Biochemist: Which surface of this bacterial DUF523 domain-containing protein does the minibinder cover?

Target: MRRSKRVVFLAHCILNGNSKVMGLTLYGGAMKSVVNEHLNKGTGMIQLPCPETTFIGLRRWGMSKNQYDTANYRRHCRNLLIPYVEQMKEYQSDGYILEGIIGIDGSPSCGVNYVSMGYKGGMIDEADKQASMLSEQAGQGIYIEELKKLLNEYKIQVEFLAVDEKAQVE

Starting binder: GLEAELRYQRRQLDKAEGWLDRRERKHEAQVARNARRGDDSEAAKRKVRVASKAVDIARSYVYNAIWRVEDAERELERARQ

Modelled complex:
């Protein structure tokens, strides 16, 4: 059997919903439709590490992008991503096809086309008022922003795609 | 003491559950509003997504409060043995 020479890079939670904020997982483990699509094409799937679980842990609250926008978190994101960008460069240099990087729209870290913004956190007595400040903004999550900076530094061109995490309910 | 801590955490869970219920009702109302108007525009869909995110945040508070109640119960049980 010949190797396909095609690879795709997936946001962590596409292959592992157990790393999502508690209560937000809409599927048991992996997004089956995404996995089956690439499996059927013979595309190699590479899972990116989860920046939120590795920075805060599993027992974290739901947040919006503004709350992750710190130098510490951005540095953490870059450090996680460097080895994967190096892999992308190696594959591309050897004639492999980078079929894309797939993020998760709505995610403050992994959003590609839009993110949630405006929630500030705080005590439970304040949280309901702050929820009314939520908005959706066009733009990328912090992890995707740092990844795009690294891709530019390494001179790698690759398409960004997104899944809608709510569309995986079935 | 440990009993007072457990009571405090149970009150926090009750508050979080109330917040989740209010957000769920607002999300349901937005879905129903879009349906009554036959409005499937991107703007209408965005309003539902924003309301859904507010539910997600509230639910995460409920799960965290559950864990804190369970931790407090475990601490009290251990101290009684």
């Amino acid at each position: 059997m010949r190797r396909s020479k095609r690879v795709v890079f997936l946001a962590h939670c596409i292959l592992n919903g157990n790393s999502k904020v508690m209560g937000l997982t809409l599927y048991g483990g992996a997004m089956k439709s995404v996995v089956n699509e690439h499996l059927n094409k013979g595309t190699g799937m590479i899972q990116l590490p989860c920046p939120e679980t590795t920075f805060i842990g599993l027992r974290r609250w739901g947040m919006s992008k503004n709350q992750y926008d710190t130098a510490n978190y951005r540095r953490h994101c870059r450090n996680l991503l460097i080895p994967y960008v190096e892999q992308m460069k190696e594959y591309q240099s050897d004639g492999y096809i980078l079929e894309g990087i797939i993020g998760i729209d709505g995610s403050p870290s992994c959003g590609v086309n839009y993110v949630s913004m405006g929630y500030k956190g705080g005590m439970i007595d304040e949280a309901d008022k702050q929820a009314s400040m939520l908005s959706e903004q066009a733009g990328q999550g912090i992890y995707i922003e740092e990844l795009k900076k690294l891709l530019n530094e390494y001179k790698i061109q690759v398409e960004f795609l997104a899944v809608d995490e709510k569309a995986q309910v079935e | 003491g440990l009993e007072a801590e457990l009571r405090y955490q149970r009150r926090q869970l009750d508050k979080a559950e109330g917040w989740l219920d209010r957000r769920e009702r607002k999300h349901e109302a937005q879905v129903a509003r879009n349906a009554r108007r036959g409005d499937d525009s991107e703007a209408a869909k965005r309003k539902v997504r924003v309301a859904s995110k507010a539910v997600d945040i509230a639910r995460s508070y409920v799960y965290n409060a559950i864990w804190r109640v369970e931790d407090a119960e475990r601490e009290l049980e251990r101290a009684r043995q």

Structural biologist: Mostly loops, including target residues 21–24 and 59–63, flanked by a helix bearing I124 and D128 and a strand bearing E136. The binder's first helix meets that target helix, while its second spans the loops and strand. These structures and binding effects are plausible, but computed rather than measured. Each variant is compared with the parent sequence, the best design so far.

Biochemist: What does K15L/A16L/R46D do to the starting binder?

Structural biologist: Binder K15 touches target I124 and pairs with D125, A16 grazes I124, and R46 forms a salt bridge with target E136. The variant is expected to hurt badly, leaving no reliable placement. An aspartate facing E136 could repel it, but the changes aren't separated.

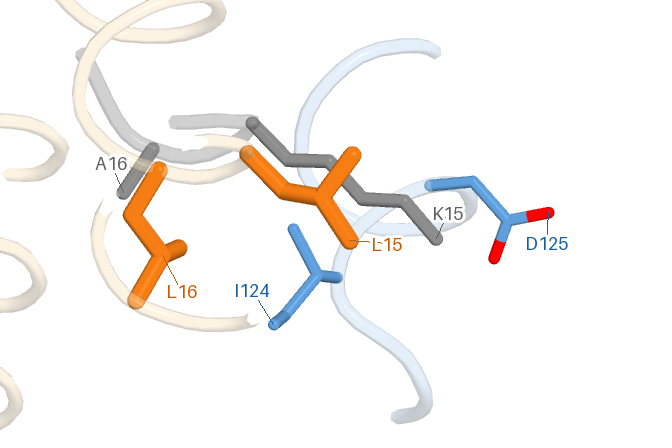
K15L/A16L near target I124 and D125, with old side chains gray, new ones orange and target residues blue. These views use one predicted model apiece and draw its polar contacts as dashes; a bond that most other predictions lack is treated as absent in the text.

Biochemist: And S60T?

Structural biologist: Binder S60 rests against target W61 and hydrogen-bonds to the G62 backbone. This change is expected to hurt. Threonine keeps that bond and adds contact with V21 and L24, so its extra methyl probably crowds a tight space.

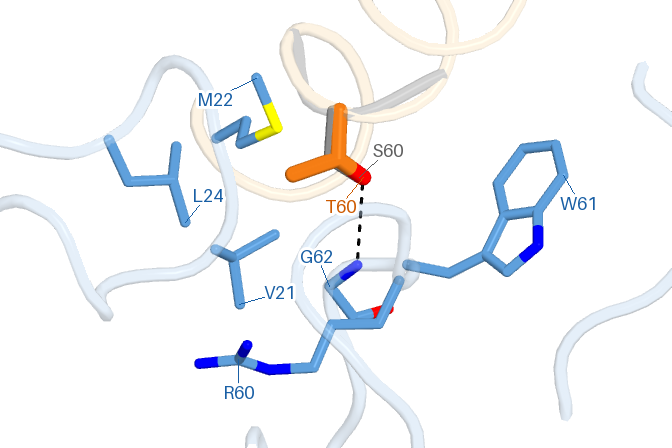
S60T among target V21, L24, W61 and G62.

Biochemist: What about K53Y?

Structural biologist: Binder K53 lies against target S116 and L134 and bonds to the M63 backbone. Little difference is expected. Tyrosine keeps S116, reaches G106 and hydrogen-bonds to E136, apparently trading one set of contacts for an equivalent one.

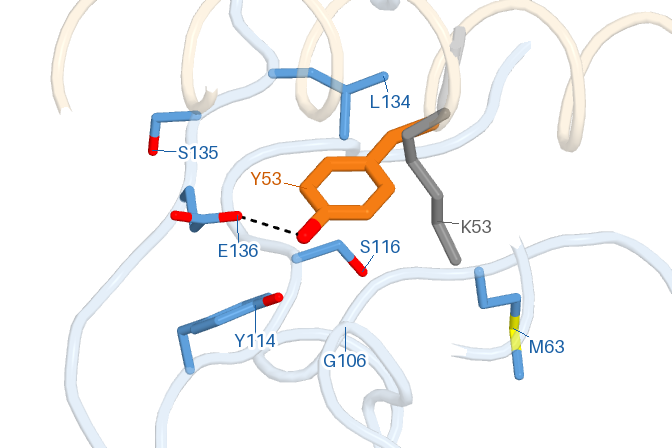
K53Y with target M63, G106, S116, L134 and E136.

Biochemist: S60V?

Structural biologist: It replaces the serine bonded to target G62, and is expected to hurt severely; no dependable binding mode emerges. Valine has threonine's branched shape without the hydroxyl, so it likely crowds the loop and forfeits the bond too.

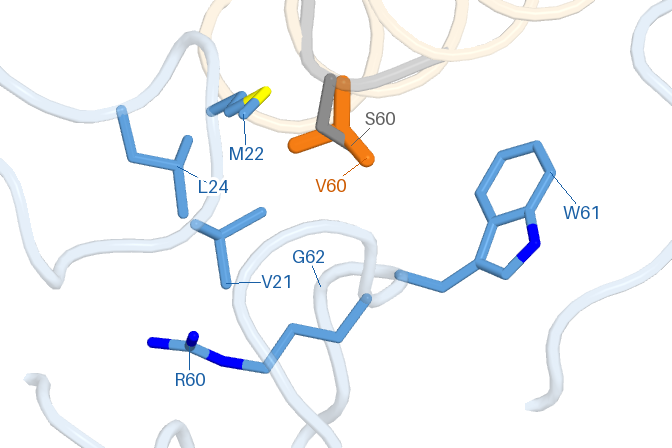
S60V beside target V21, W61 and G62.

Biochemist: Back in the first helix, A16M?

Structural biologist: Binder A16 only brushes target I124. Methionine is expected to hurt. It makes fuller contact with I124, normally a good hydrophobic match, so the contacts don't explain this result.

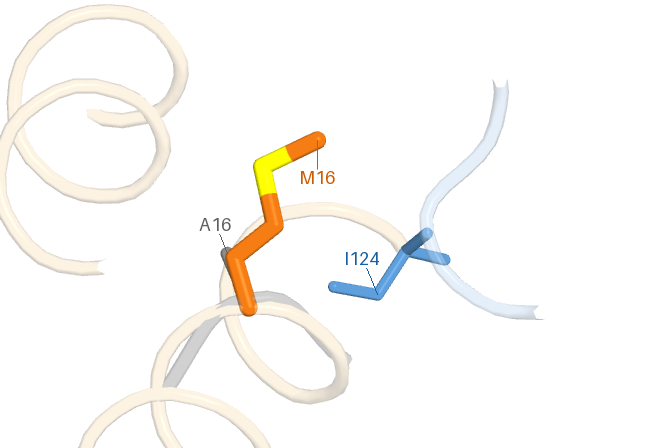
A16M next to target I124.

Biochemist: How about S52N/S60P/Y61I?

Structural biologist: Binder S52 bonds to target K166, and S60 to G62. Binder Y61 touches target W61 and I124 and hydrogen-bonds to Y119 and the G122 backbone. Together the changes are expected to hurt greatly, and the complex becomes uncertain. Proline may disrupt the helix, and isoleucine cannot make tyrosine's bonds.

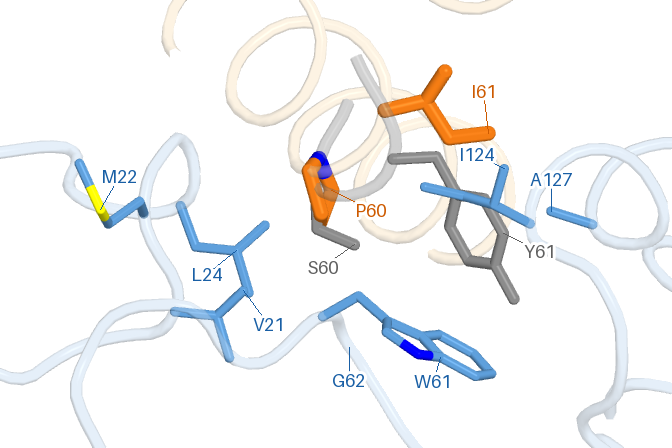
S60P/Y61I near target W61, G62 and I124.

Biochemist: R49A/Y61L/R68E?

Structural biologist: Binder R49 touches target Y114 and pairs with E136, Y61 bonds to Y119 and G122, and R68 skims W61. I'd expect this to hurt considerably, with no convincing docked arrangement. Losing the salt bridge and tyrosine's bonds together could explain it.

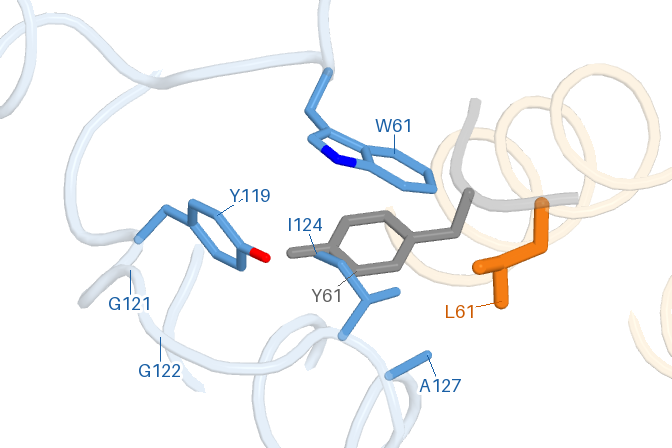
Y61L facing target W61, Y119, G122 and I124.

Biochemist: What happens with Q12M/A16V/S60N?

Structural biologist: Binder Q12 and A16 hardly reach target I124, while S60 sits against W61 and G62. The variant is expected to hurt a lot. M12 and V16 now contact I124, but binder K15 and W19 lose it. N60 bonds to the target backbone at M22, R60 and G62. The new contacts may come at the expense of the overall fit.

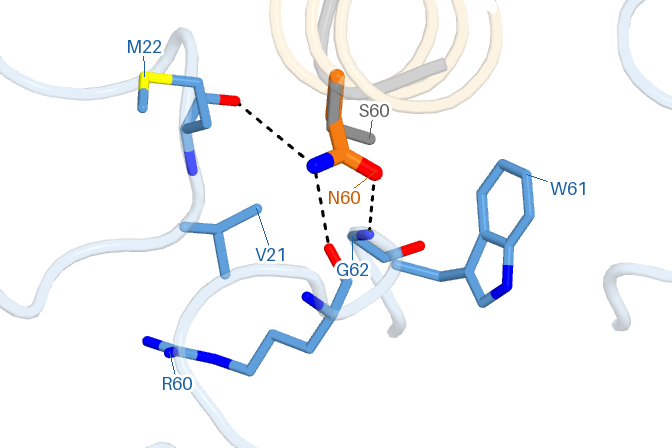
S60N with target M22, R60, W61 and G62.

Biochemist: And R49Y alone?

Structural biologist: Binder R49 contacts target Y114 and pairs with E136. Tyrosine is expected to hurt. It hydrogen-bonds to E136 and touches L134 and S135, but the binder shifts, and its K15 loses I124 and D125. Arginine's charge and reach probably help position it.

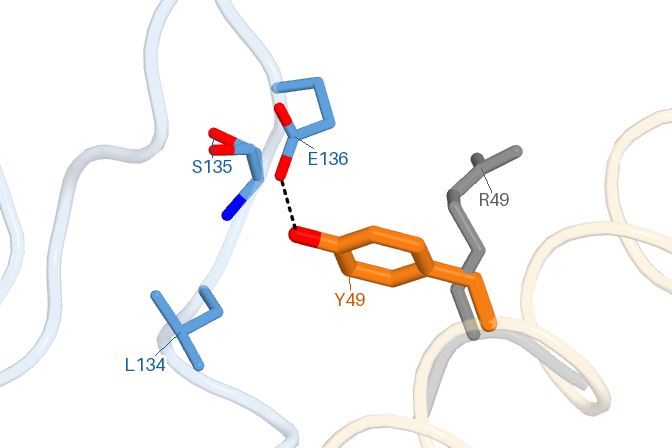
R49Y by target L134, S135 and E136, with the old binder laid onto the new pose.

Biochemist: S60M/Y63L/R68K?

Structural biologist: Binder S60 bonds to target G62, Y63 covers M22 and G23, and R68 grazes W61. This combination is expected to hurt heavily and cannot be placed with confidence. Methionine may be too large for position 60, though the other changes could contribute.

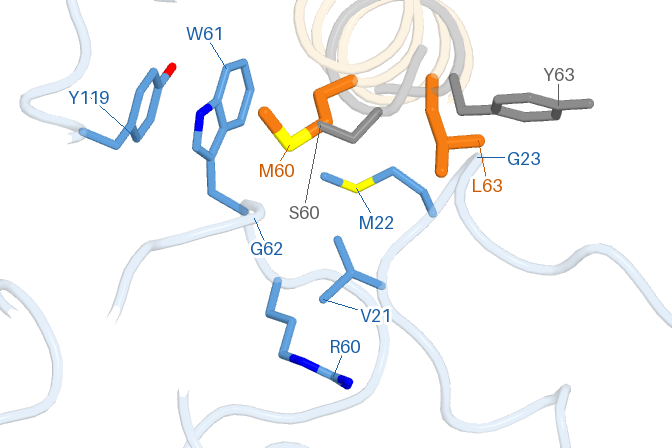
S60M/Y63L near target M22, G23, W61 and G62.

Biochemist: R49M/V50M/R68Y?

Structural biologist: Binder R49 pairs with target E136, V50 nestles against L134, S135 and E136, and R68 lightly meets W61. These are expected to hurt substantially, leaving the docking unresolved. Losing the charge while enlarging its neighbour may spoil the fit along the strand.

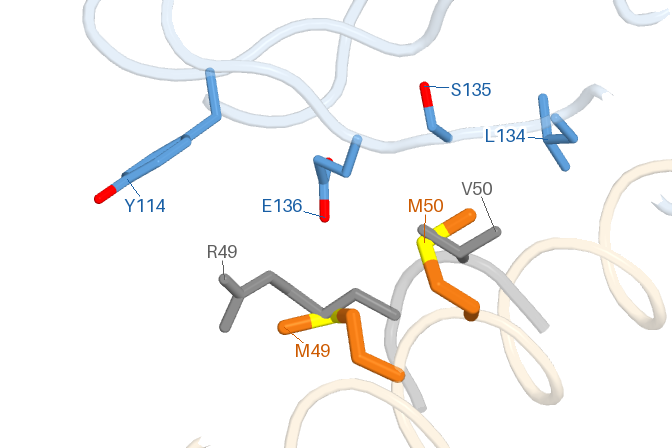
R49M/V50M with target Y114, L134, S135 and E136.

Biochemist: What of A16Y/R49V/V50R?

Structural biologist: Binder A16 skims target I124, while R49 and V50 both meet E136. This is expected to hurt sharply, with no trustworthy complex. An arginine one position along apparently doesn't compensate, although the bulky Y16 could also be responsible.

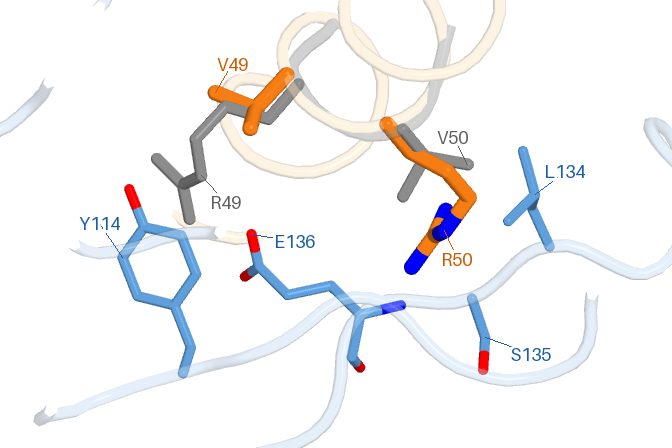
R49V/V50R near target Y114 and E136, with the variant laid onto the earlier design's pose.

Biochemist: W19F?

Structural biologist: Binder W19 leans on target I124 and A127 and hydrogen-bonds to D128. The change is expected to help. Phenylalanine loses that bond but touches I124, A127, D128 and A131, suggesting the smaller ring sits better against this helix. Elsewhere, binder N64 loses its bond to the target's R60 backbone. This variant replaces the starting design as the parent sequence.

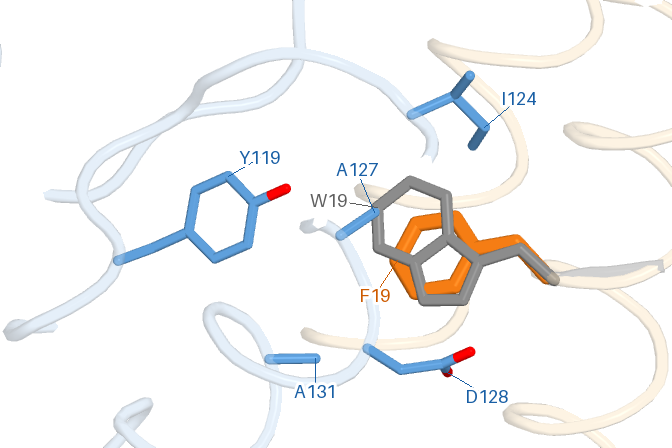
W19F against target I124, A127, D128 and A131.

Biochemist: With F19 in place, what does R49Y do?

Structural biologist: Binder R49 still meets target Y114 and E136. Here the change is expected to hurt badly. Tyrosine bonds to E136 and the binder shifts again, pulling its K15 from I124 and D125 and its F19 from D128. That supports a positioning role for arginine.

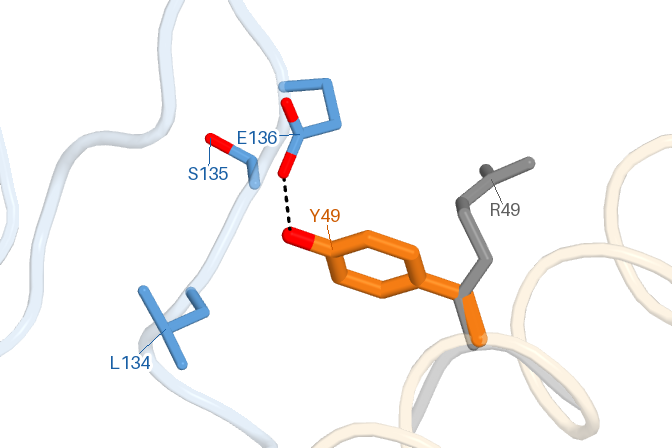
R49Y near target L134, S135 and E136, with the old binder laid onto the new pose.

Biochemist: And K15L by itself?

Structural biologist: Binder K15 touches target I124 and pairs with D125. The change is expected to be about neutral. Leucine keeps the I124 contact, so the salt bridge seems dispensable. The parent sequence retains lysine.

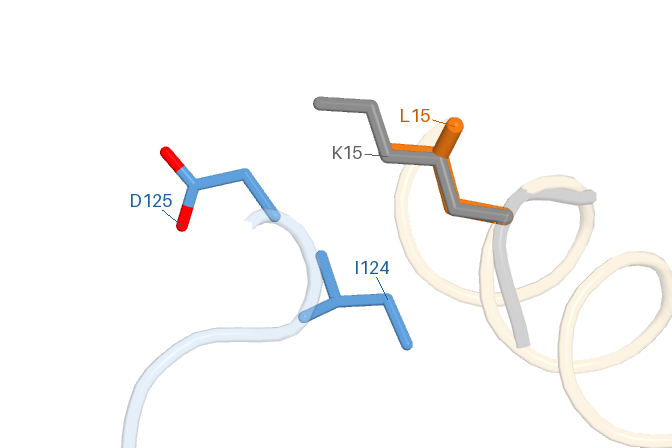
K15L beside target I124 and D125.

Biochemist: I57W?

Structural biologist: Binder I57 fits among target G62, Y119 and L134. Tryptophan is expected to hurt greatly. It adds contact with M63 and S64, but binder K53 loses its bond to the M63 backbone. The ring is probably too big for this hollow.

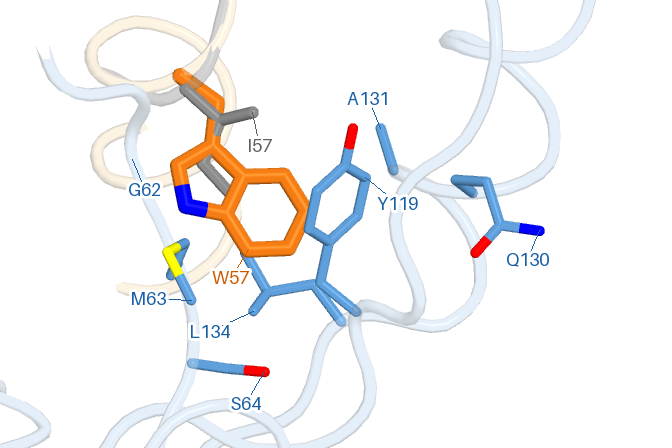
I57W among target G62, M63, S64, Y119 and L134.

Biochemist: R23Q/S52D/N64Q?

Structural biologist: Binder R23 pairs with target D128 and touches A131, S52 bonds to K166, and N64 rests on W61. Together they are expected to help. Q23 hydrogen-bonds to D128, D52 forms a salt bridge with K166, and Q64 keeps W61 while bonding to the target's R59 backbone. The new charge pair and glutamine's longer reach may both contribute, but neither is isolated. All three changes enter the parent sequence.

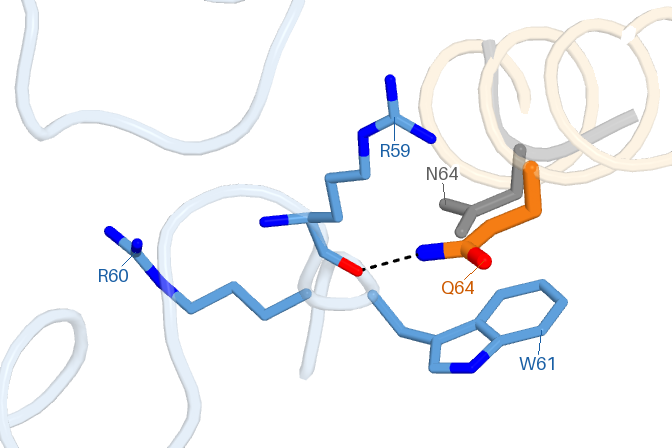
N64Q with target R59, R60 and W61.

Biochemist: A44G?

Structural biologist: Binder A44 has no persistent target contact. Essentially no effect is expected. Glycine makes none either, which likely explains it, and alanine stays.

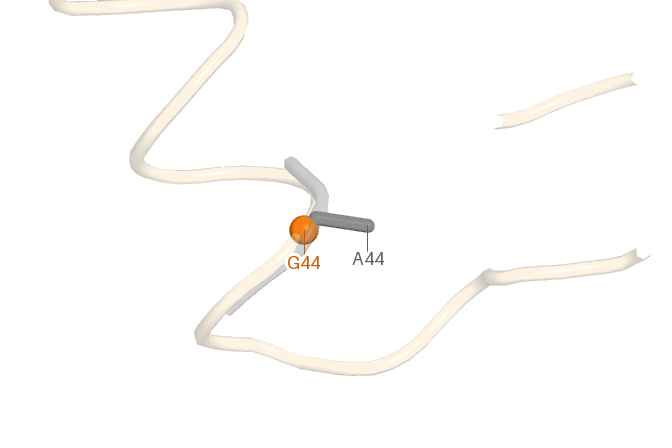
A44G, with no target residue close enough to draw.

Biochemist: Which design comes out best?

Structural biologist: The one carrying W19F/R23Q/S52D/N64Q, which has a confidently modelled interface and is predicted to bind better than the start.

Final binder: GLEAELRYQRRQLDKAEGFLDRQERKHEAQVARNARRGDDSEAAKRKVRVADKAVDIARSYVYQAIWRVEDAERELERARQ

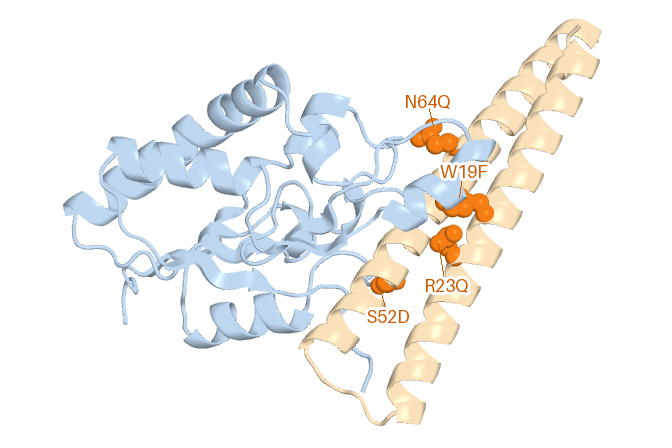
The final complex, target pale blue and binder pale orange, with side chains that differ from the start as orange spheres.

Biochemist: So what does this target want from a binder?

Structural biologist: At the target's loops, the predictions favor a small hydroxyl-bearing serine at binder position 60 and a moderately sized hydrophobic isoleucine at 57. Binder Y61 spans the loops and helix, though it is only ever replaced alongside other changes. Binder Y63 and W67 cover target M22, but their separate worth is untested.

Against the target's helix, they favor phenylalanine over tryptophan at binder 19 and alanine over methionine at 16. Along the strand, they favor arginine at 49 facing target E136, with binder R46 and V50 also in contact. Binder Q23, D52 and Q64 are favored as a group, supplying polar partners for target D128, K166 and the R59 backbone. Positions 15 and 53 each tolerate the one substitution tried alone.

The predictions argue against enlarging binder positions 57 and 60, giving up R49, or assuming that extra contacts mean a better fit.